The target is a BLUF domain-containing protein from Cytophagales: MESCIVYFSRAIEPFEIGPLLAQSQRNNTRWGITGVTLYVRGSVVQVLEGEDQVLRALYQRIEADPRHHQVEHILTRPITQRLFSTWSMGYETISDSQLEEIHTAGALSEDESTFGEEPLVLRIIRTFYEANRHNQMPSLSY

The starting binder is a nanobody: QVQLVETGGGLVQPGGSLRLSCTASGFIDDDDMLTWYRQAPGKQRELVAVIFSGDPPDNYTDSVRGRFTISRDNTKNMVYLQMNSLKPEDTAVYYCNVLGSDSWGQGTQVTVSS

This is the structural model for those sequences.
Amino acid sequence: MESCIVYFSRAIEPFEIGPLLAQSQRNNTRWGITGVTLYVRGSVVQVLEGEDQVLRALYQRIEADPRHHQVEHILTRPITQRLFSTWSMGYETISDSQLEEIHTAGALSEDESTFGEEPLVLRIIRTFYEANRHNQMPSLSY
Amino acid sequence: QVQLVETGGGLVQPGGSLRLSCTASGFIDDDDMLTWYRQAPGKQRELVAVIFSGDPPDNYTDSVRGRFTISRDNTKNMVYLQMNSLKPEDTAVYYCNVLGSDSWGQGTQVTVSS
Repeated sequence: MESCIVYFSRAIEPFEIGPLLAQSQRNNTRWGITGVTLYVRGSVVQVLEGEDQVLRALYQRIEADPRHHQVEHILTRPITQRLFSTWSMGYETISDSQLEEIHTAGALSEDESTFGEEPLVLRIIRTFYEANRHNQMPSLSY
Repeated sequence: QVQLVETGGGLVQPGGSLRLSCTASGFIDDDDMLTWYRQAPGKQRELVAVIFSGDPPDNYTDSVRGRFTISRDNTKNMVYLQMNSLKPEDTAVYYCNVLGSDSWGQGTQVTVSS
């Protein structure tokens, strides 16, 4: 059975997103995991999709990783279809206001899971990822 | 390429217990995810349990949750599956592997029958 996990974290300085992303892409490929990372000024929102037992094992490792602080679980749900199936780990930067929208939607996520097929926080994350990817802007971090 | 050898299978009555062992013939990275799968006759191979660190997590398929425990001993290069309260539906060939590897061992037969 496949699942989806969404979490928020803050990176501990000094921190380089490039090496972390590269490691995630290699491991996700061999573990059958897909997903995306959204980033702004040390804050990370990550969506992971994969086999449920594999995702649970990986999330326990993420919670113990000294490169991240304040790991906050937002959502775990069973899935029948992946949202990010073409990426071992997609990456985009977002704005501070986009991060605030995600955080607000995440705080309401359990109420949304009782009423719909796709939680609001996932729809917002997908919308922001696709919008920023289509802009094809190389500009990064603030 | 790491080769894995499964042992500890056998015939057991319903409600019984078995402990499966998996010996690796090479280096297993601390970052490797280790797995137990099972395959019943005429069925697809099913992921049963996953372990990444030394602590046994709740990373089991629902049908075995609370009955089976995966563990690893990095000093002996071993992976274990403790199976308790065995049921006839647990009858299968059990395999261990490194997640993402296409290399499979012979497996070990577990038969639960009165």

The site is mostly helical. The target's Trp31, Val54, Ala57 and Leu58 offer a hydrophobic patch, accompanied by positively charged Arg30, Arg56 and Arg61, polar Asn27, Gln53 and Gln60, and Glu51 on a strand. The nanobody meets it with its three CDR loops and some framework residues. Numbering runs sequentially along each chain, without an antibody scheme. None of these binders has been made or assayed; every structure and outcome is computed.

## Variant 1: position 50

The binder's Val50, in CDR2, rests against the target's Gln53. What is Val50→His likely to do to binding?

Result: Likely diminish it greatly. No reliable bound arrangement emerges, perhaps because a larger, polar ring does not fit where valine sat. Val50 stays.

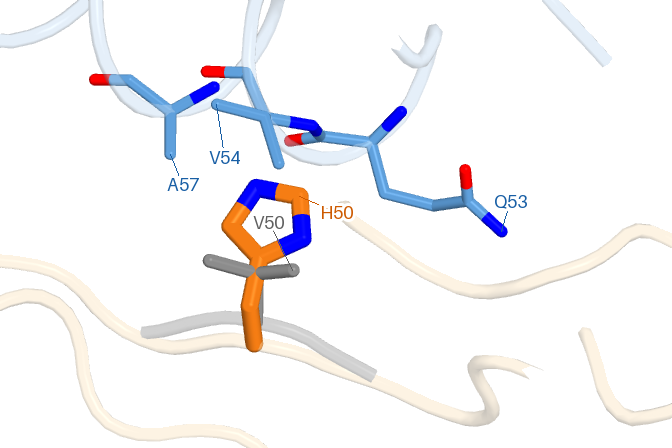
Val50→His laid onto the earlier pose near target Gln53, Val54 and Ala57, with the old side chain gray, the new one orange and target residues blue. In every panel, a dashed line is a polar contact in that particular model; the text follows the consensus of the predictions, so the two can differ.

## Variant 2: position 58

The binder's Asp58, in CDR2, only grazes the target's Arg56 and Gln60. Is there any binding benefit from Asp58→Leu?

Result: Yes, a predicted benefit, and this becomes the best design so far. Leucine itself just brushes target Ala57 and Gln60. Elsewhere, binder Asp29 gains a salt bridge to Arg30, Asp31 a backbone hydrogen bond to Trp31, and Pro57 a contact with Arg61, while Met33 and Asn59 lose some packing. The benefit may come from this resettling more than from leucine's own contacts.

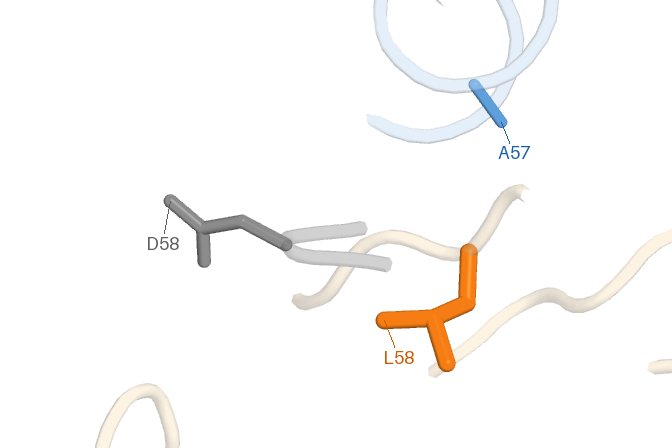
Asp58→Leu near target Ala57, with the old binder laid onto the new pose.

## Variant 3: positions 57 and 100

The binder's Pro57 lies against target Ala57, Gln60 and Arg61, and its Gly100, in CDR3, skims Arg30. Would Pro57→Val with Gly100→Thr disrupt binding?

Result: Yes, severe disruption is predicted, with no dependable docking. Both substitutions introduce branched side chains that could crowd the interface or reshape a loop, so either may be responsible. Neither is kept.

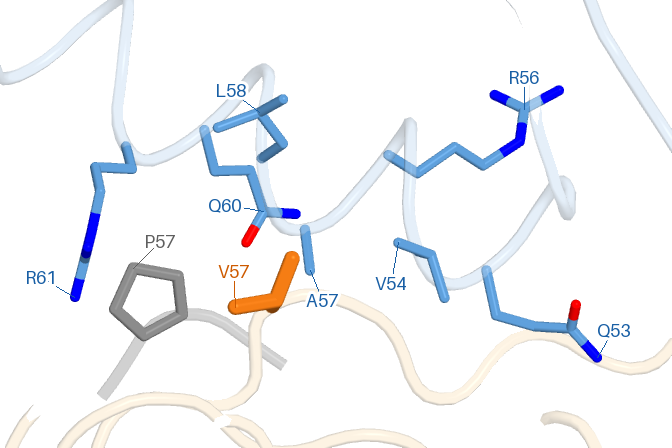
Pro57→Val laid onto the earlier pose, near target residues including Ala57, Gln60 and Arg61.

## Variant 4: position 99

The binder's Leu99, in CDR3, covers the target's Trp31 and Val54. Does Leu99→Gly tend to improve or spoil binding?

Result: It spoils predicted binding badly, and Leu99 stays. Glycine hardly reaches target Arg30 and Trp31. Binder Asp31 gains a backbone hydrogen bond to Arg61 but loses the one to Trp31, and Asp29's salt bridge goes too. The hydrophobic patch probably needs a sizeable side chain over it.

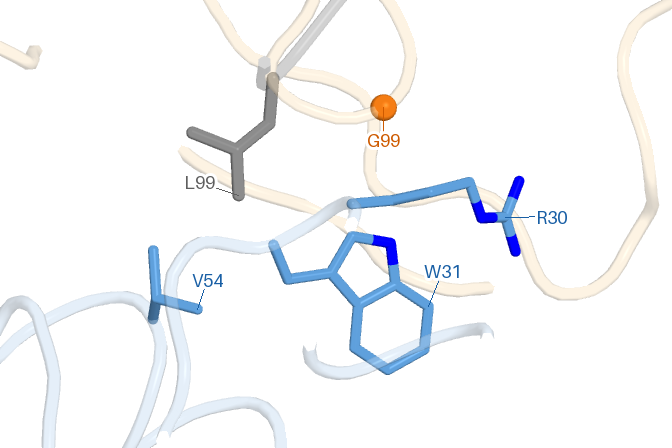
Leu99→Gly beside target Arg30, Trp31 and Val54.

## Variant 5: positions 55 and 58

The binder's Asp55, in CDR2, has no lasting contact with the target, and its Leu58 brushes target Ala57 and Gln60. What are Asp55→Val and Leu58→Asp likely to do together?

Result: Likely nothing much, so they are not kept. Val55 leans on target Gln60 and Arg61, and Asp58 hydrogen-bonds to Gln60, but binder Asp29 loses its salt bridge and Pro57 its contact with Arg61. Gains and losses may cancel.

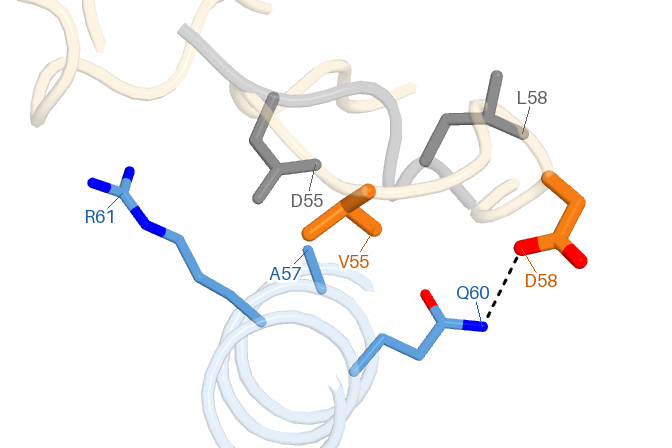
Asp55→Val and Leu58→Asp near target Ala57, Gln60 and Arg61, with the old binder laid onto the new pose.

## Variant 6: position 55

The binder's Asp55 still makes no consistent contact. Does Asp55→Tyr bring any binding benefit?

Result: None. It is a large predicted liability and is dropped. Tyrosine finds no steady partner either, so the contacts do not explain the loss.

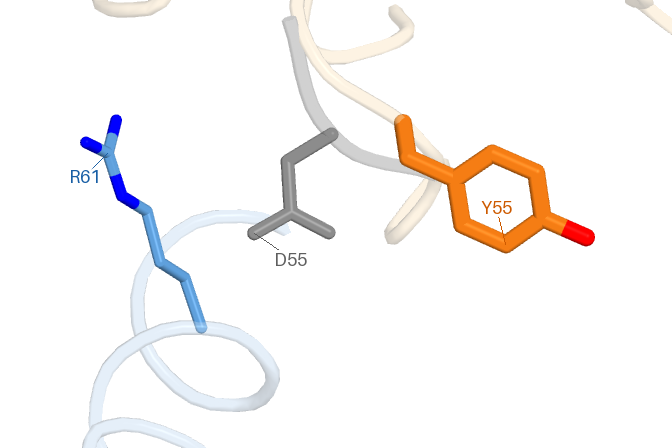
Asp55→Tyr near target Arg61.

## Variant 7: positions 33 and 52

The binder's Met33, in CDR1, sits against target Trp31 and Val54. Its Phe52, in CDR2, nestles among target Trp31, Ala57, Leu58 and Arg61. Would Met33→Tyr with Phe52→Trp disrupt binding?

Result: Yes, the predicted damage is severe, and no trustworthy complex forms. Enlarging both residues may overfill the hydrophobic center, though their effects cannot be separated. Both originals stay.

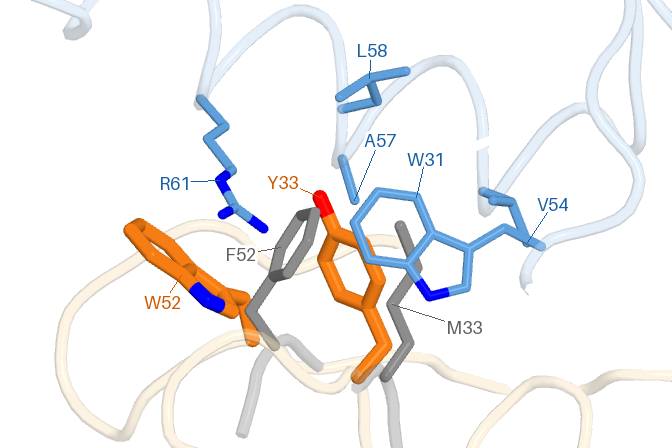
Met33→Tyr and Phe52→Trp by target Trp31, Val54, Ala57, Leu58 and Arg61.

## Variant 8: positions 58 and 102

The binder's Leu58 lightly touches target Ala57 and Gln60, while its Asp102, in CDR3, has no regular partner. Do Leu58→Thr and Asp102→Glu improve or spoil binding?

Result: They seem to do neither in the prediction, and are not adopted. Threonine makes the same faint contacts and glutamate stays unengaged, suggesting that little depends on either side chain.

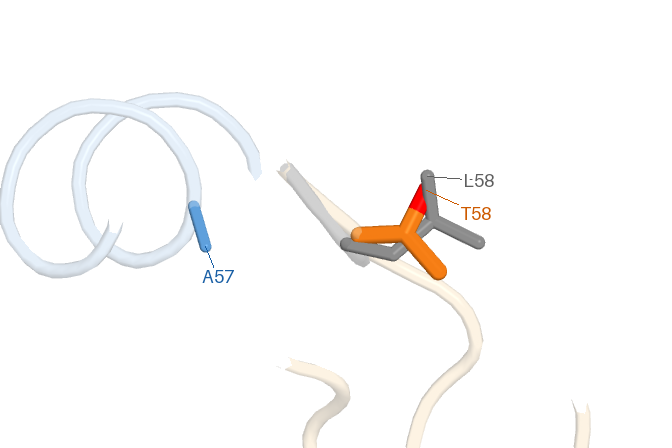
Leu58→Thr near target Ala57.

## Variant 9: position 32

The binder's Asp32, in CDR1, forms a salt bridge with the target's Arg30. What is Asp32→Tyr likely to do to binding?

Result: Likely weaken it sharply, so Asp32 stays. Tyrosine lies against Arg30, and binder Asp31 gains a backbone hydrogen bond to that arginine. Apparently neither replaces the pairing of opposite charges.

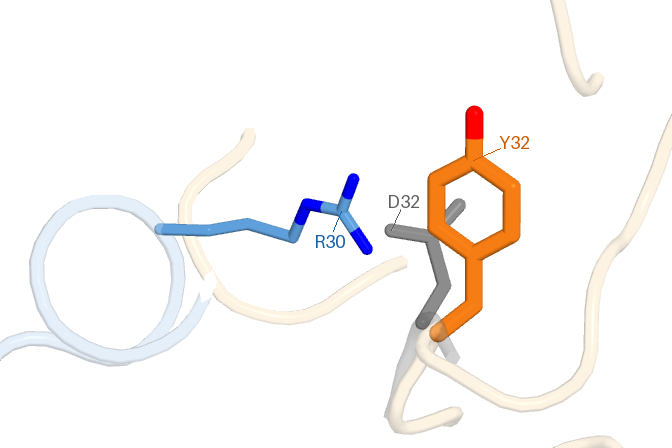
Asp32→Tyr beside target Arg30.

## Variant 10: positions 29 and 58

The binder's Asp29, in CDR1, also pairs with target Arg30, and its Leu58 grazes target Ala57 and Gln60. Is there any benefit from Asp29→Gly with Leu58→Ala?

Result: No predicted benefit and no harm; the pair is not kept. Glycine gives up the salt bridge, and alanine only skims Gln60. Asp29 may be dispensable because neighboring aspartate still serves Arg30.

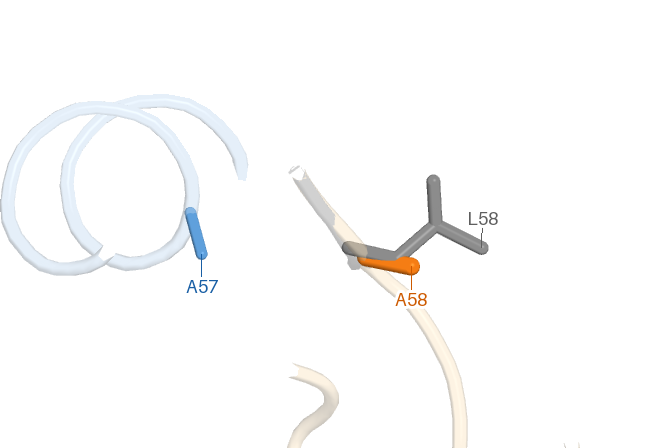
Leu58→Ala near target Ala57.

## Variant 11: position 55

The binder's Asp55 remains without a firm partner. Would Asp55→Ser disrupt binding?

Result: No, predicted binding looks undisturbed. Serine is equally unengaged, which suggests the charge contributes little here. The best design so far is unchanged.

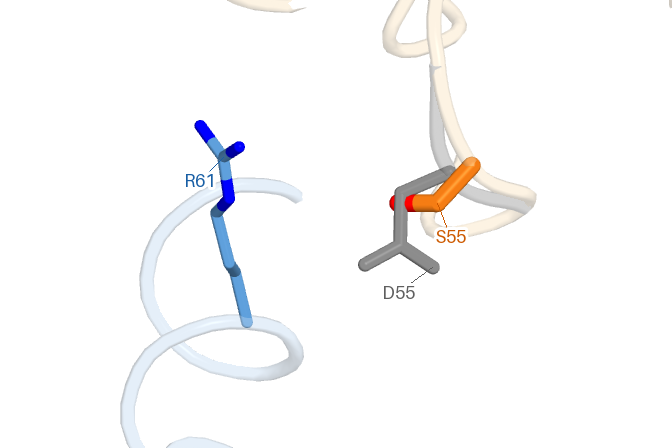
Asp55→Ser near target Arg61.

## Variant 12: position 30

The binder's Asp30, in CDR1, only just reaches the target's Arg61. Does Asp30→Ser tend to help or hurt?

Result: Neither, by prediction, and Asp30 stays. Serine keeps the glancing contact, and the binder's framework Leu47 picks up a contact with target Glu51. This aspartate seems too peripheral for its charge to matter much.

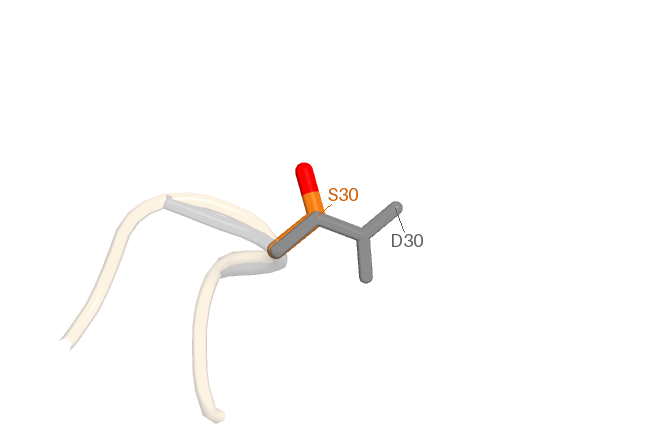
Asp30→Ser, with no target residue close enough to be drawn.

## Variant 13: positions 55 and 57

The binder's Asp55 has no stable contact, while its Pro57 rests on target Ala57, Gln60 and Arg61. What are Asp55→Ser and Pro57→Ala likely to do to binding?

Result: Likely enhance it, and both enter the best design so far. Ser55 now meets target Arg61, and the new alanine lies against Gln60 and Arg61. Binder Asp31 gains a hydrogen bond to Asn27, and binder Leu58 a backbone hydrogen bond to Gln60. Serine alone made no real difference, which points to the alanine or the combination. Replacing the rigid proline may let the loop settle more closely.

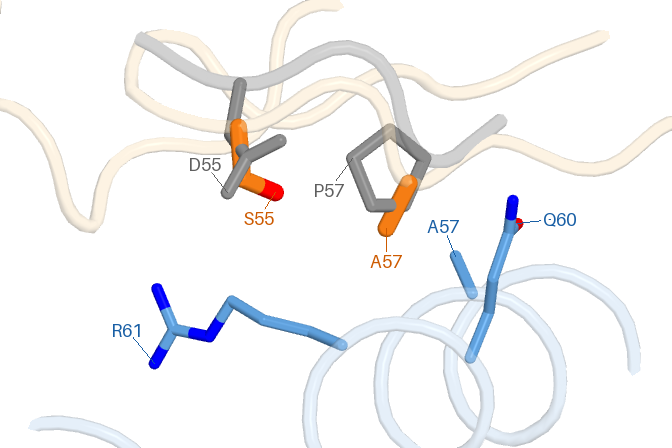
Pro57→Ala and Asp55→Ser by target Ala57, Gln60 and Arg61.

## Variant 14: positions 53 and 99

The binder's Ser53, in CDR2, makes no lasting contact, and its Leu99 covers target Trp31 and Val54. Do Ser53→Ala and Leu99→Lys offer any benefit?

Result: No benefit or harm is predicted, and they are not kept. Ala53 stays unengaged. Lysine still covers Trp31 and Val54 and adds a salt bridge to target Glu51, while binder Gly100 forms a backbone hydrogen bond with Arg30. Lysine's long hydrocarbon stem probably stands in for leucine, as glycine could not.

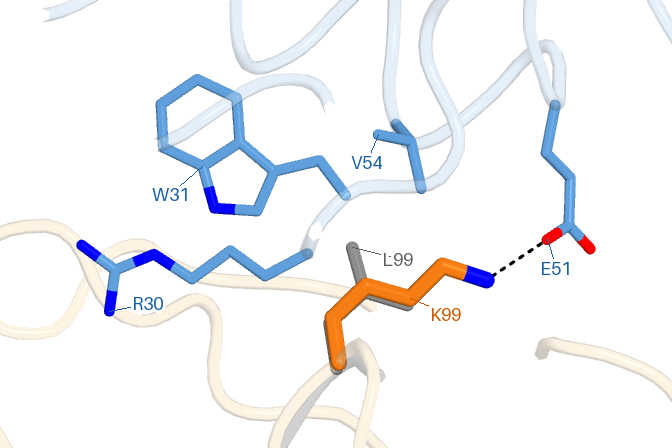
Leu99→Lys among target Arg30, Trp31, Glu51 and Val54.

## Variant 15: positions 31 and 55

The binder's Asp31, in CDR1, forms salt bridges with target Arg30 and Arg61, and hydrogen bonds with Asn27 and, through backbone, Trp31. Its Ser55 touches Arg61. Would Asp31→Phe with Ser55→Asp disrupt binding?

Result: Yes, heavily in the prediction, and both are discarded. Phenylalanine merely rests on Arg61, and a new salt bridge from Asp55 to Arg61 does not rescue the variant. Losing Asp31's polar network is the likelier cause, though it is not tested alone.

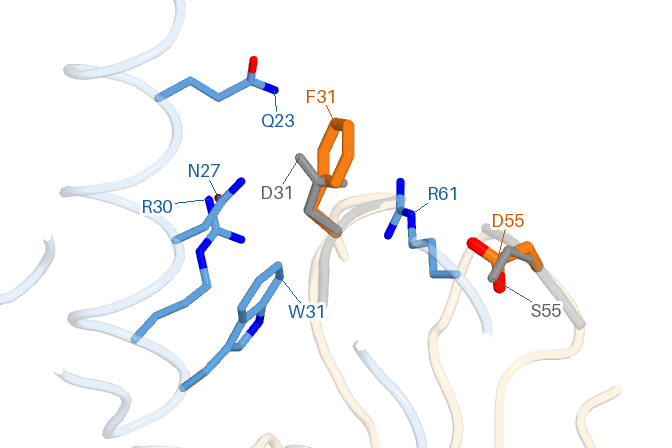
Asp31→Phe and Ser55→Asp near target Gln23, Asn27, Arg30, Trp31 and Arg61.

## Variant 16: position 55

The binder's Ser55 sits against the target's Arg61. Does Ser55→Lys tend to improve or spoil binding?

Result: It tends to spoil predicted binding, so Ser55 stays. Lysine holds no contact, and binder Asp31 loses its hydrogen bond to Asn27. A long, positive side chain may be unwelcome beside the arginine.

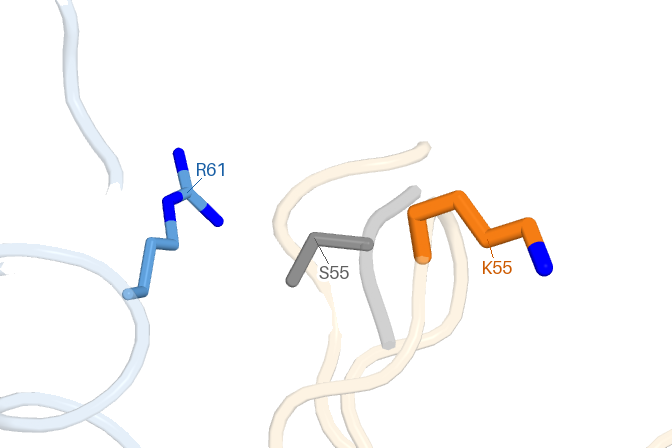
Ser55→Lys near target Arg61.

## Variant 17: positions 29 and 57

The binder's Asp29 pairs with target Arg30, and its Ala57 lies against Gln60 and Arg61. What are Asp29→Asn and Ala57→Leu likely to do to binding?

Result: Likely diminish it greatly, and neither is kept. Asparagine only grazes Arg30. Leucine retains alanine's partners, but binder Asp31 loses Asn27 and Ser55 loses Arg61. Since an earlier variant tolerated losing Asp29, leucine's bulk is the stronger suspect, though this pair cannot prove it.

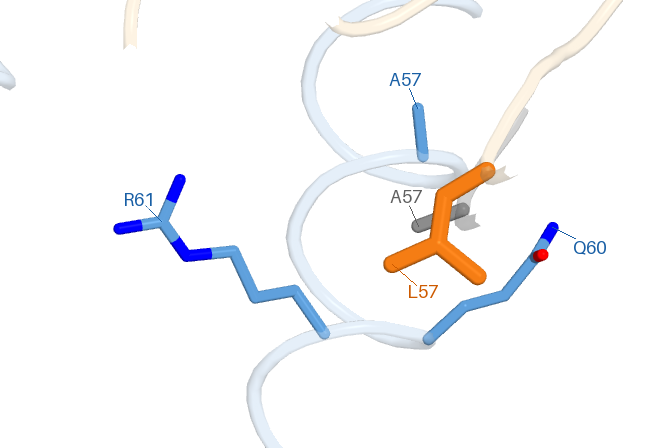
Ala57→Leu by target Ala57, Gln60 and Arg61.

## The best design

The best design overall is variant 13: QVQLVETGGGLVQPGGSLRLSCTASGFIDDDDMLTWYRQAPGKQRELVAVIFSGSPALNYTDSVRGRFTISRDNTKNMVYLQMNSLKPEDTAVYYCNVLGSDSWGQGTQVTVSS

It carries Asp55→Ser, Pro57→Ala and Asp58→Leu, all in CDR2. It is predicted to bind far better than the starting nanobody, with a confidently modelled interface.

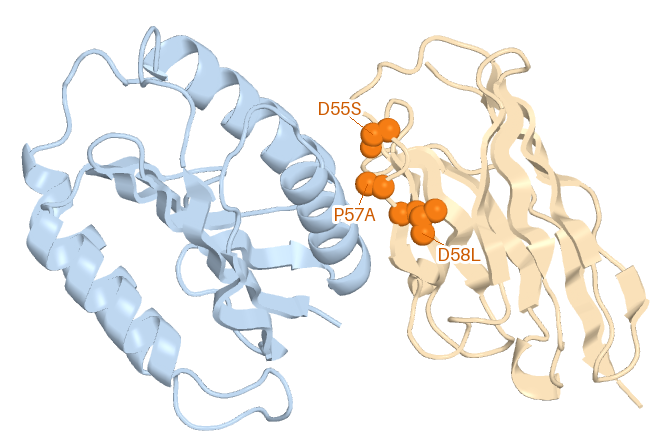
The whole final complex, with the target pale blue, the binder pale orange and the side chains that differ from the start as orange spheres.

## What this target wants

The predictions favor close-fitting cover for the target's Trp31, Val54, Ala57 and Leu58, supplied by the binder's Met33, Phe52 and Leu99. Position 99 needs enough hydrocarbon to reach the patch, from leucine or apparently lysine. Compact Val50 suits the spot beside target Gln53.

They also favor negative charge at binder positions 31 and 32, with Asp31 linking target Asn27, Arg30 and Arg61, and Asp32 pairing with Arg30. Binder Asp29 and Asp30 appear less important.

Along target Gln60 and Arg61, they favor small side chains, with binder Ser55 and Ala57 together doing best. Binder position 58 is permissive, with leucine, threonine and alanine all appearing in comparable designs.

The predictions argue against histidine at binder position 50, glycine at 99, tyrosine at 32, and tyrosine or lysine at 55. With less certainty, because these came in pairs, they also discourage an aromatic ring at 31, valine or leucine at 57, and enlarging 33 and 52 together.